# Side-chain replacements in an antibody Fv against Cas2

The target is the CRISPR-associated endoribonuclease Cas2 from Propionibacteriaceae.

Target sequence: MRQDSHRYLIAYDVPDDKRRGHMAVTLKRFGLRVQFSVFMVDCSPSHVLVLQRELEDIMDRDQDSVLVSDLGLSKTADDRAVTWLGHSRYIVGDGSMII

Starting Fv: VH: EVQLVESGGGLVQPGGSLRLSCAASGFTFSDYVMNWVRQAPGKGLEWVGEILEIEPISTTHYAESVKGRFTISRDDSKNSLYLQMNSLKTEDTAVYYCARVPSGRSWKEGGYFQFDPWGQGTTVTVSS VL: DIVMTQTPLSLSVTPGQPASISCKSSQSLVLDDSFIILNWVLQKPGQSPQRLIYENSNRASGVPDRFSGSGSGTDFTLKISRVEAEDVGVYYCMQFDMWFTFGQGTKLEIK

The site is mostly helical. One stretch, Asp17 to Phe30, is rich in basic residues, and another, His47 to Ile58, mixes charged and hydrophobic ones. A strand contributes Arg33.

All structures and binding outcomes here are computer predictions from a modelled interface, not measurements. Binder residues are marked VH or VL, and unmarked residues belong to Cas2. Numbering runs sequentially along each chain and follows no antibody scheme. Each variant is compared with the parent sequence, the best design up to that point.

1. Could VH I57T/G104R/W107F give the binder a tighter hold on Cas2? Prediction: No, the hold stays similar, and the parent sequence stands. VH Arg104 lies against Asp57, whereas the glycine made a backbone hydrogen bond to Glu54. The smaller VH Thr57 gives up packing against Arg2 and only grazes His47, and VH Phe107 loses Ile58. Gains and losses may offset each other.

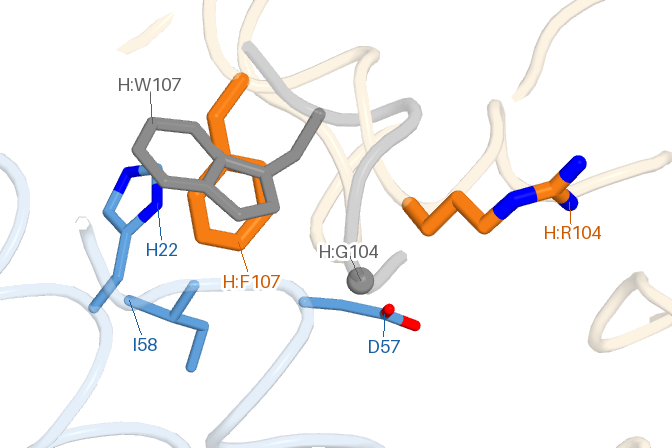
VH G104R/W107F near His22, Asp57 and Ile58, with the old binder laid onto the new pose (old side chains gray, new orange, target blue). Each close-up shows one of several predicted models, with close polar atoms joined by dashes; the text counts only contacts that most of the models share.

2. Is VH E50R/E55S/I57L a neutral change as far as binding goes? Prediction: No, it is highly detrimental and is dropped. No reliable complex emerges, so the new contacts are unknown. VH Glu50 forms a salt bridge with Arg29 in the parent sequence, making repulsion between two arginines plausible, although the other replacements may contribute.

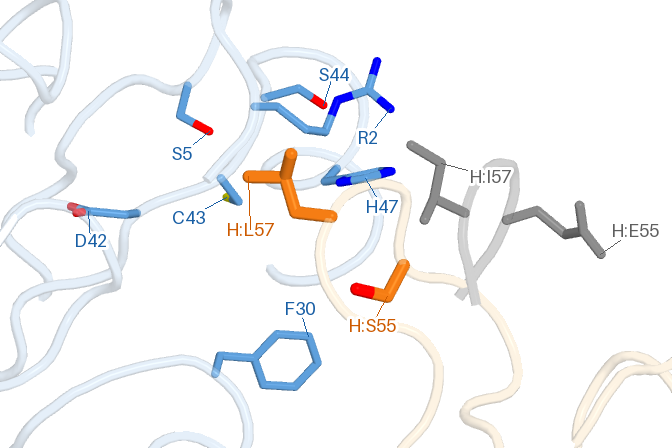
VH E55S/I57L laid onto the earlier pose, near Arg2, Phe30 and His47.

3. Does VH I54P/Y112L confer improved recognition of Cas2? Prediction: Yes, recognition improves greatly, and this becomes the parent sequence. In CDR-H2, VH Pro54 exchanges the isoleucine's packing against Phe30 and Val50 for a backbone hydrogen bond to Arg53. Neighbouring VH Glu53 gains a salt bridge and a backbone hydrogen bond to the same arginine, perhaps because proline restricts the loop to a suitable shape. In CDR-H3, VH Leu112 lacks the tyrosine's hydrogen bond to Thr26, but stays against His22, bonds to it through the backbone and reaches hydrophobic Ile58. Neither replacement can be credited alone.

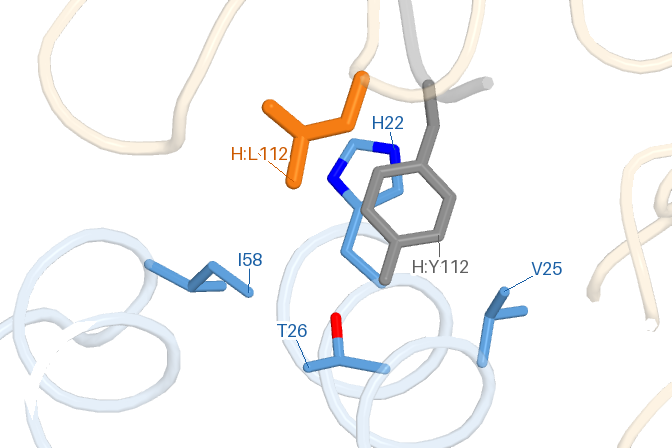
VH Y112L with His22, Val25, Thr26 and Ile58.

4. If VH W107R and VL F35Y were adopted, would they be worth keeping for binding purposes? Prediction: No, binding declines sharply with them. VH Trp107 now rests against Lys18 and His22, whereas arginine only brushes Asp57 and Met59. A positive charge probably suits the surroundings of Lys18 poorly. VL Tyr35 also loses the phenylalanine's contact with Lys18, although it hydrogen-bonds to His22.

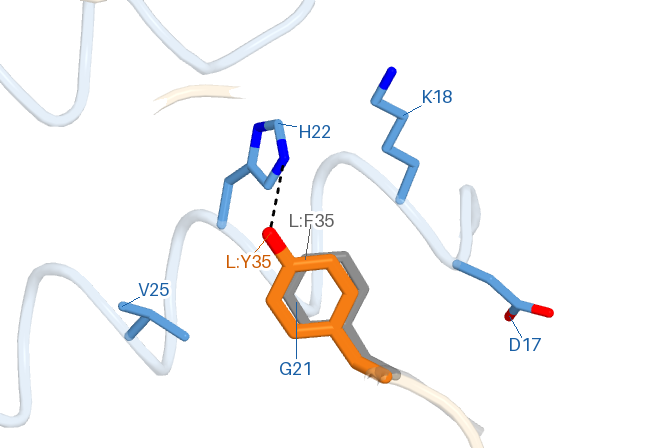
VL F35Y with Lys18, Gly21, His22 and Val25.

5. Is VL F96L a gain-of-affinity replacement? Prediction: No, it greatly reduces modelled affinity and is discarded. In CDR-L3, VL Phe96 contacts Val25 and makes a backbone hydrogen bond to Arg29. The leucine variant cannot be placed with confidence, suggesting that the ring's size and shape matter beyond simple hydrophobicity.

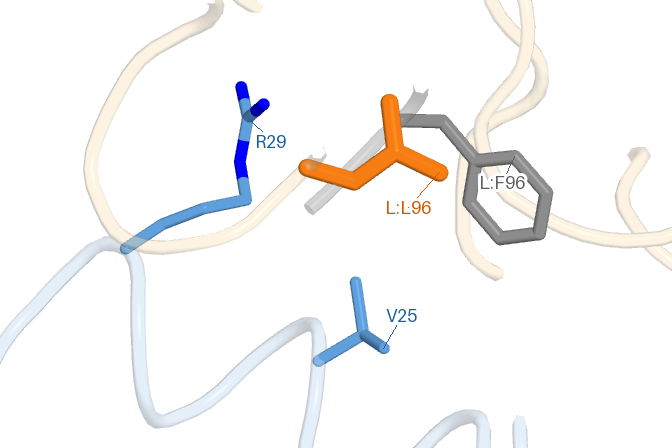
VL F96L with Val25 and Arg29.

6. In the computational model, does VL W99L/F100Y tighten or loosen the complex? Prediction: It loosens the complex, so the parent sequence remains. VL Trp99 packs against Arg29 and makes a backbone hydrogen bond to it, while leucine scarcely reaches it. VL Tyr100 gains packing and a hydrogen bond there, but VL Phe96 loses its backbone bond. Removing the broad indole, a good partner for arginine, may outweigh the gains.

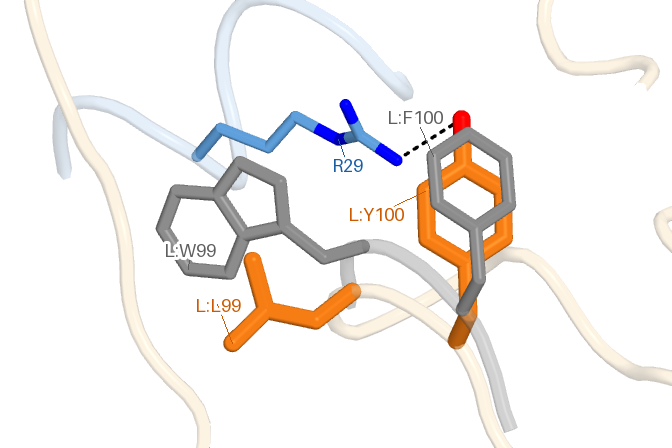
VL W99L/F100Y with Arg29.

7. Could VH I57G with VL L31F/W99L give the binder a tighter hold? Prediction: No, a far looser hold, and the variant is set aside without a dependable pose. In the parent sequence, VH Ile57 and VL Leu31 touch Cas2 only lightly. Losing VL Trp99 against Arg29 is therefore a reasonable suspect, though its effect is not isolated.

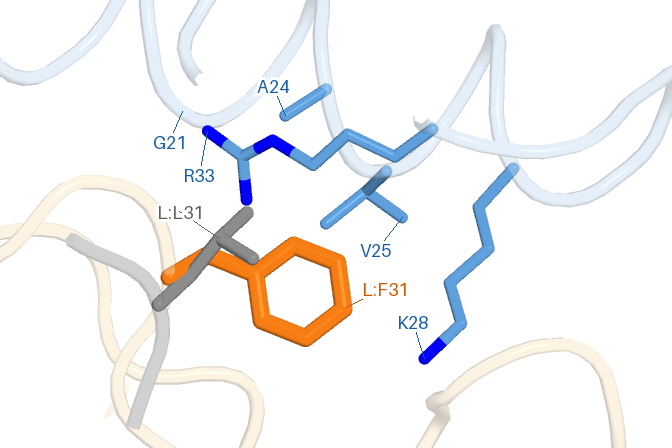
VL L31F with Ala24, Val25, Lys28 and Arg33.

8. Is VL L31F/F35Y a neutral change for binding? Prediction: Yes, roughly neutral, and the parent sequence is retained. In CDR-L1, the larger VL Phe31 turns glancing contacts with Ala24 and Arg33 into packing. VL Tyr35 trades Lys18 for a hydrogen bond to His22, and VL Phe96 loses Val25. Tolerance of tyrosine here points to VH W107R as the likelier problem in variant 4.

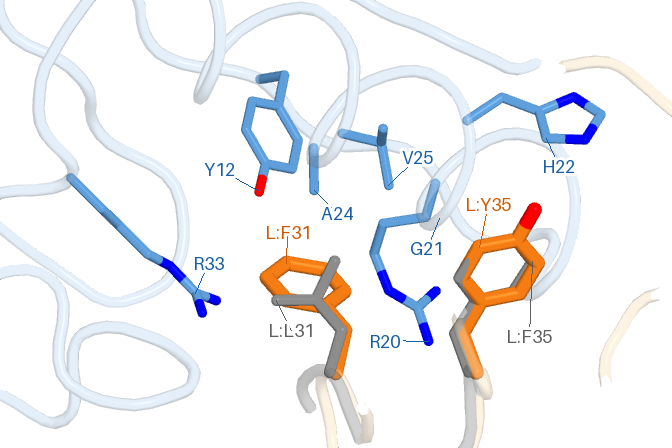
VL L31F/F35Y with Gly21, His22, Ala24 and Arg33.

9. Does VL F35A confer improved recognition of the target? Prediction: No, recognition worsens severely, and alanine is not kept. VL Phe35 covers Lys18, Gly21 and His22, where glycine's lack of a side chain leaves room for a ring. A methyl group probably cannot fill that space, and the model finds no convincing bound arrangement.

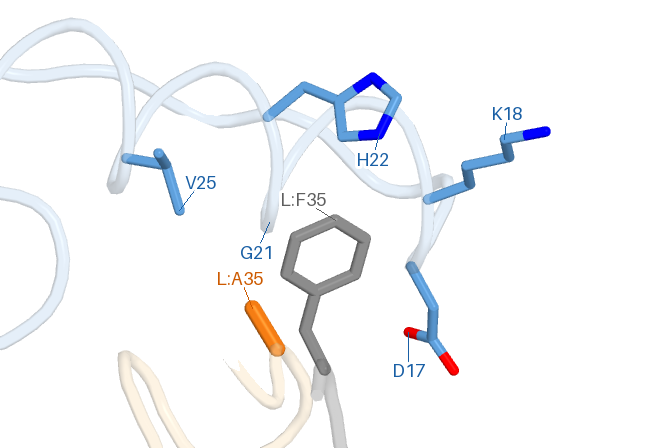
VL F35A with Lys18, Gly21 and His22.

10. If VH E109Y and VL E55Q/D97Y were adopted, would they be worth keeping? Prediction: No, binding declines steeply. Two salt bridges disappear, VL Glu55 to Lys18 and VL Asp97 to Lys28, as does the former's hydrogen bond to His22. VL Tyr97 still lies against Lys28, but VL Gln55 and VH Tyr109 make no lasting contact. Removing three acids likely spoils the charge match with this basic helix.

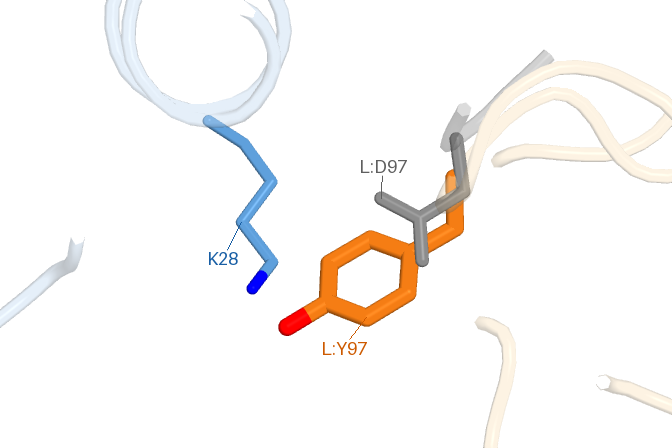
VL D97Y with Lys28.

11. Is VH E55T/I57V a gain-of-affinity change? Prediction: No, expected affinity falls a long way, and the pair is rejected. VH Thr55 rests against Arg53 without the glutamate's backbone hydrogen bond, and VH Val57 loses the isoleucine's faint contacts. VH Glu53 also loses its salt bridge, backbone bond and packing with Arg53, suggesting that the disturbance spreads along CDR-H2.

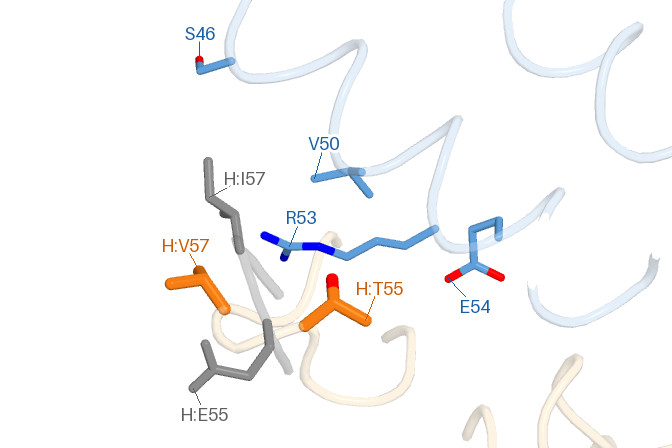
VH E55T/I57V with Ser46, Val50, Arg53 and Glu54.

12. In the model, does VL F100Y tighten or loosen the complex? Prediction: It tightens the complex and enters the parent sequence. Both rings only skim Arg29, so the contacts do not explain the gain. Variant 6 differs from this one solely by VL W99L, which ties that decline to the loss of tryptophan.

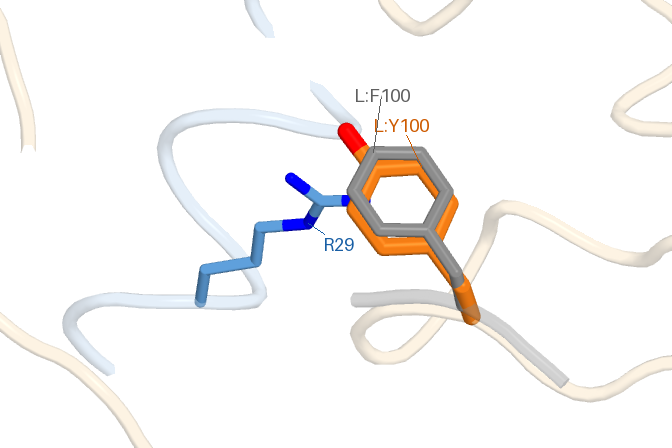
VL F100Y with Arg29.

13. Could VH G111N with VL L31F/W99G give a tighter hold on Cas2? Prediction: No, a much looser hold, with no trustworthy pose, and nothing carries forward. VL Gly99 has no side chain to lay against Arg29, which fits the earlier cost of leucine there. VH Asn111 might also crowd the spot where glycine approaches Lys18 and His22. VL Phe31 appears tolerated in variant 8, making it a weaker suspect.

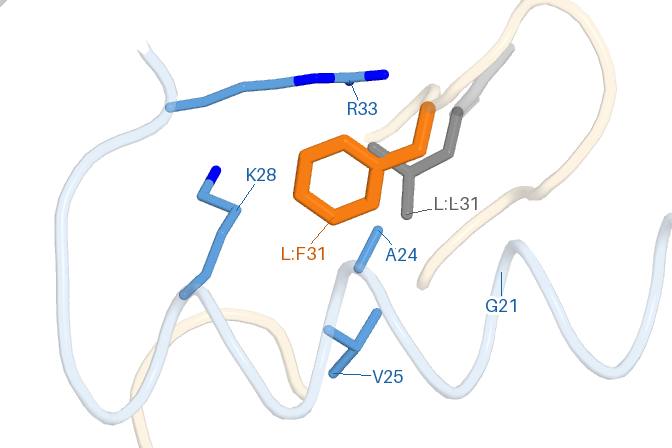
VL L31F with Gly21, Ala24, Lys28 and Arg33.

14. Is VH I57W neutral as far as binding goes? Prediction: No, it is strongly detrimental and is left out. Tryptophan extends the isoleucine's packing from Ser46 to His47 and Val50, and VH Glu50 gains a salt bridge with Arg29. However, VH Glu53 hydrogen-bonds to His47 and loses its interactions with Arg53. As in variant 11, releasing Arg53 seems costly, here despite added contacts.

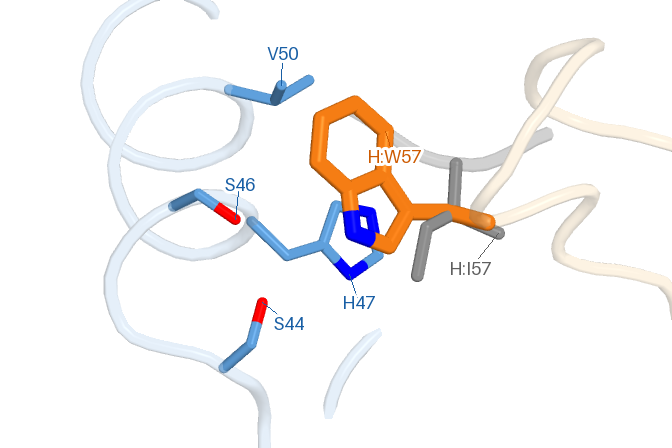
VH I57W near Ser46, His47 and Val50, with the old binder laid onto the new pose.

15. Does VH I57G/V101R with VL F35Y confer improved recognition? Prediction: Yes, recognition improves, and all three are kept. VH Gly57 gives up packing against Ser46, while VH Pro56 gains Arg53 and VH Leu52 gains Glu54, perhaps because glycine lets the loop settle. VL Tyr35 trades Lys18 for Val25, and VL Tyr100 now hydrogen-bonds to Arg29. VH Arg101 replaces a valine with no stable target contact and brings like charge near Arg29, which is no obvious benefit. The individual contributions remain unresolved.

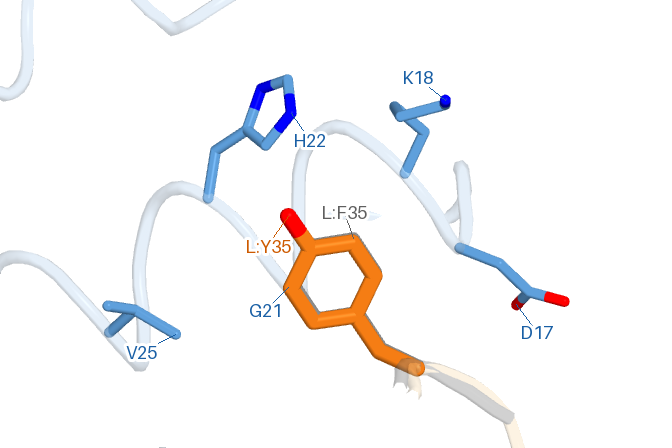
VL F35Y with Lys18, Gly21, His22 and Val25.

Variant 15 is the best design overall, with predicted binding far better than the start. It carries VH I54P/I57G/V101R/Y112L and VL F35Y/F100Y.

Final Fv: VH: EVQLVESGGGLVQPGGSLRLSCAASGFTFSDYVMNWVRQAPGKGLEWVGEILEPEPGSTTHYAESVKGRFTISRDDSKNSLYLQMNSLKTEDTAVYYCARRPSGRSWKEGGLFQFDPWGQGTTVTVSS VL: DIVMTQTPLSLSVTPGQPASISCKSSQSLVLDDSYIILNWVLQKPGQSPQRLIYENSNRASGVPDRFSGSGSGTDFTLKISRVEAEDVGVYYCMQFDMWYTFGQGTKLEIK

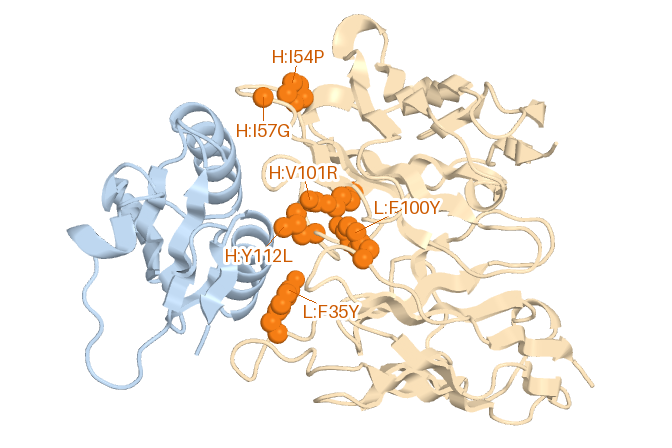
The final complex, with Cas2 pale blue, the Fv pale orange and side chains that differ from the start as orange spheres.

Along the basic helix, the predictions favor aromatic packing flanked by acids. They prefer phenylalanine or tyrosine at VL 35 over Gly21 and His22, VH Trp107 against Lys18 and His22, and VL Phe96, VL Trp99 and VL Tyr100 around Arg29. VL Glu55 pairs with Lys18, VL Asp97 with Lys28, and VL Asp32, which is never varied, with Arg20 and Arg33.

On the other helical stretch, they favor a CDR-H2 that holds Arg53 through VH Glu53, VH Pro54 and VH Glu55, while hydrophobic VH Leu112 spans His22 and Ile58. Support for these residues, and for VH Gly57, comes from contacts and combined replacements. The predictions argue against shrinking the light-chain aromatics, removing the lysine-facing acids together, or adding bulk at VH 57 at the expense of the contacts with Arg53.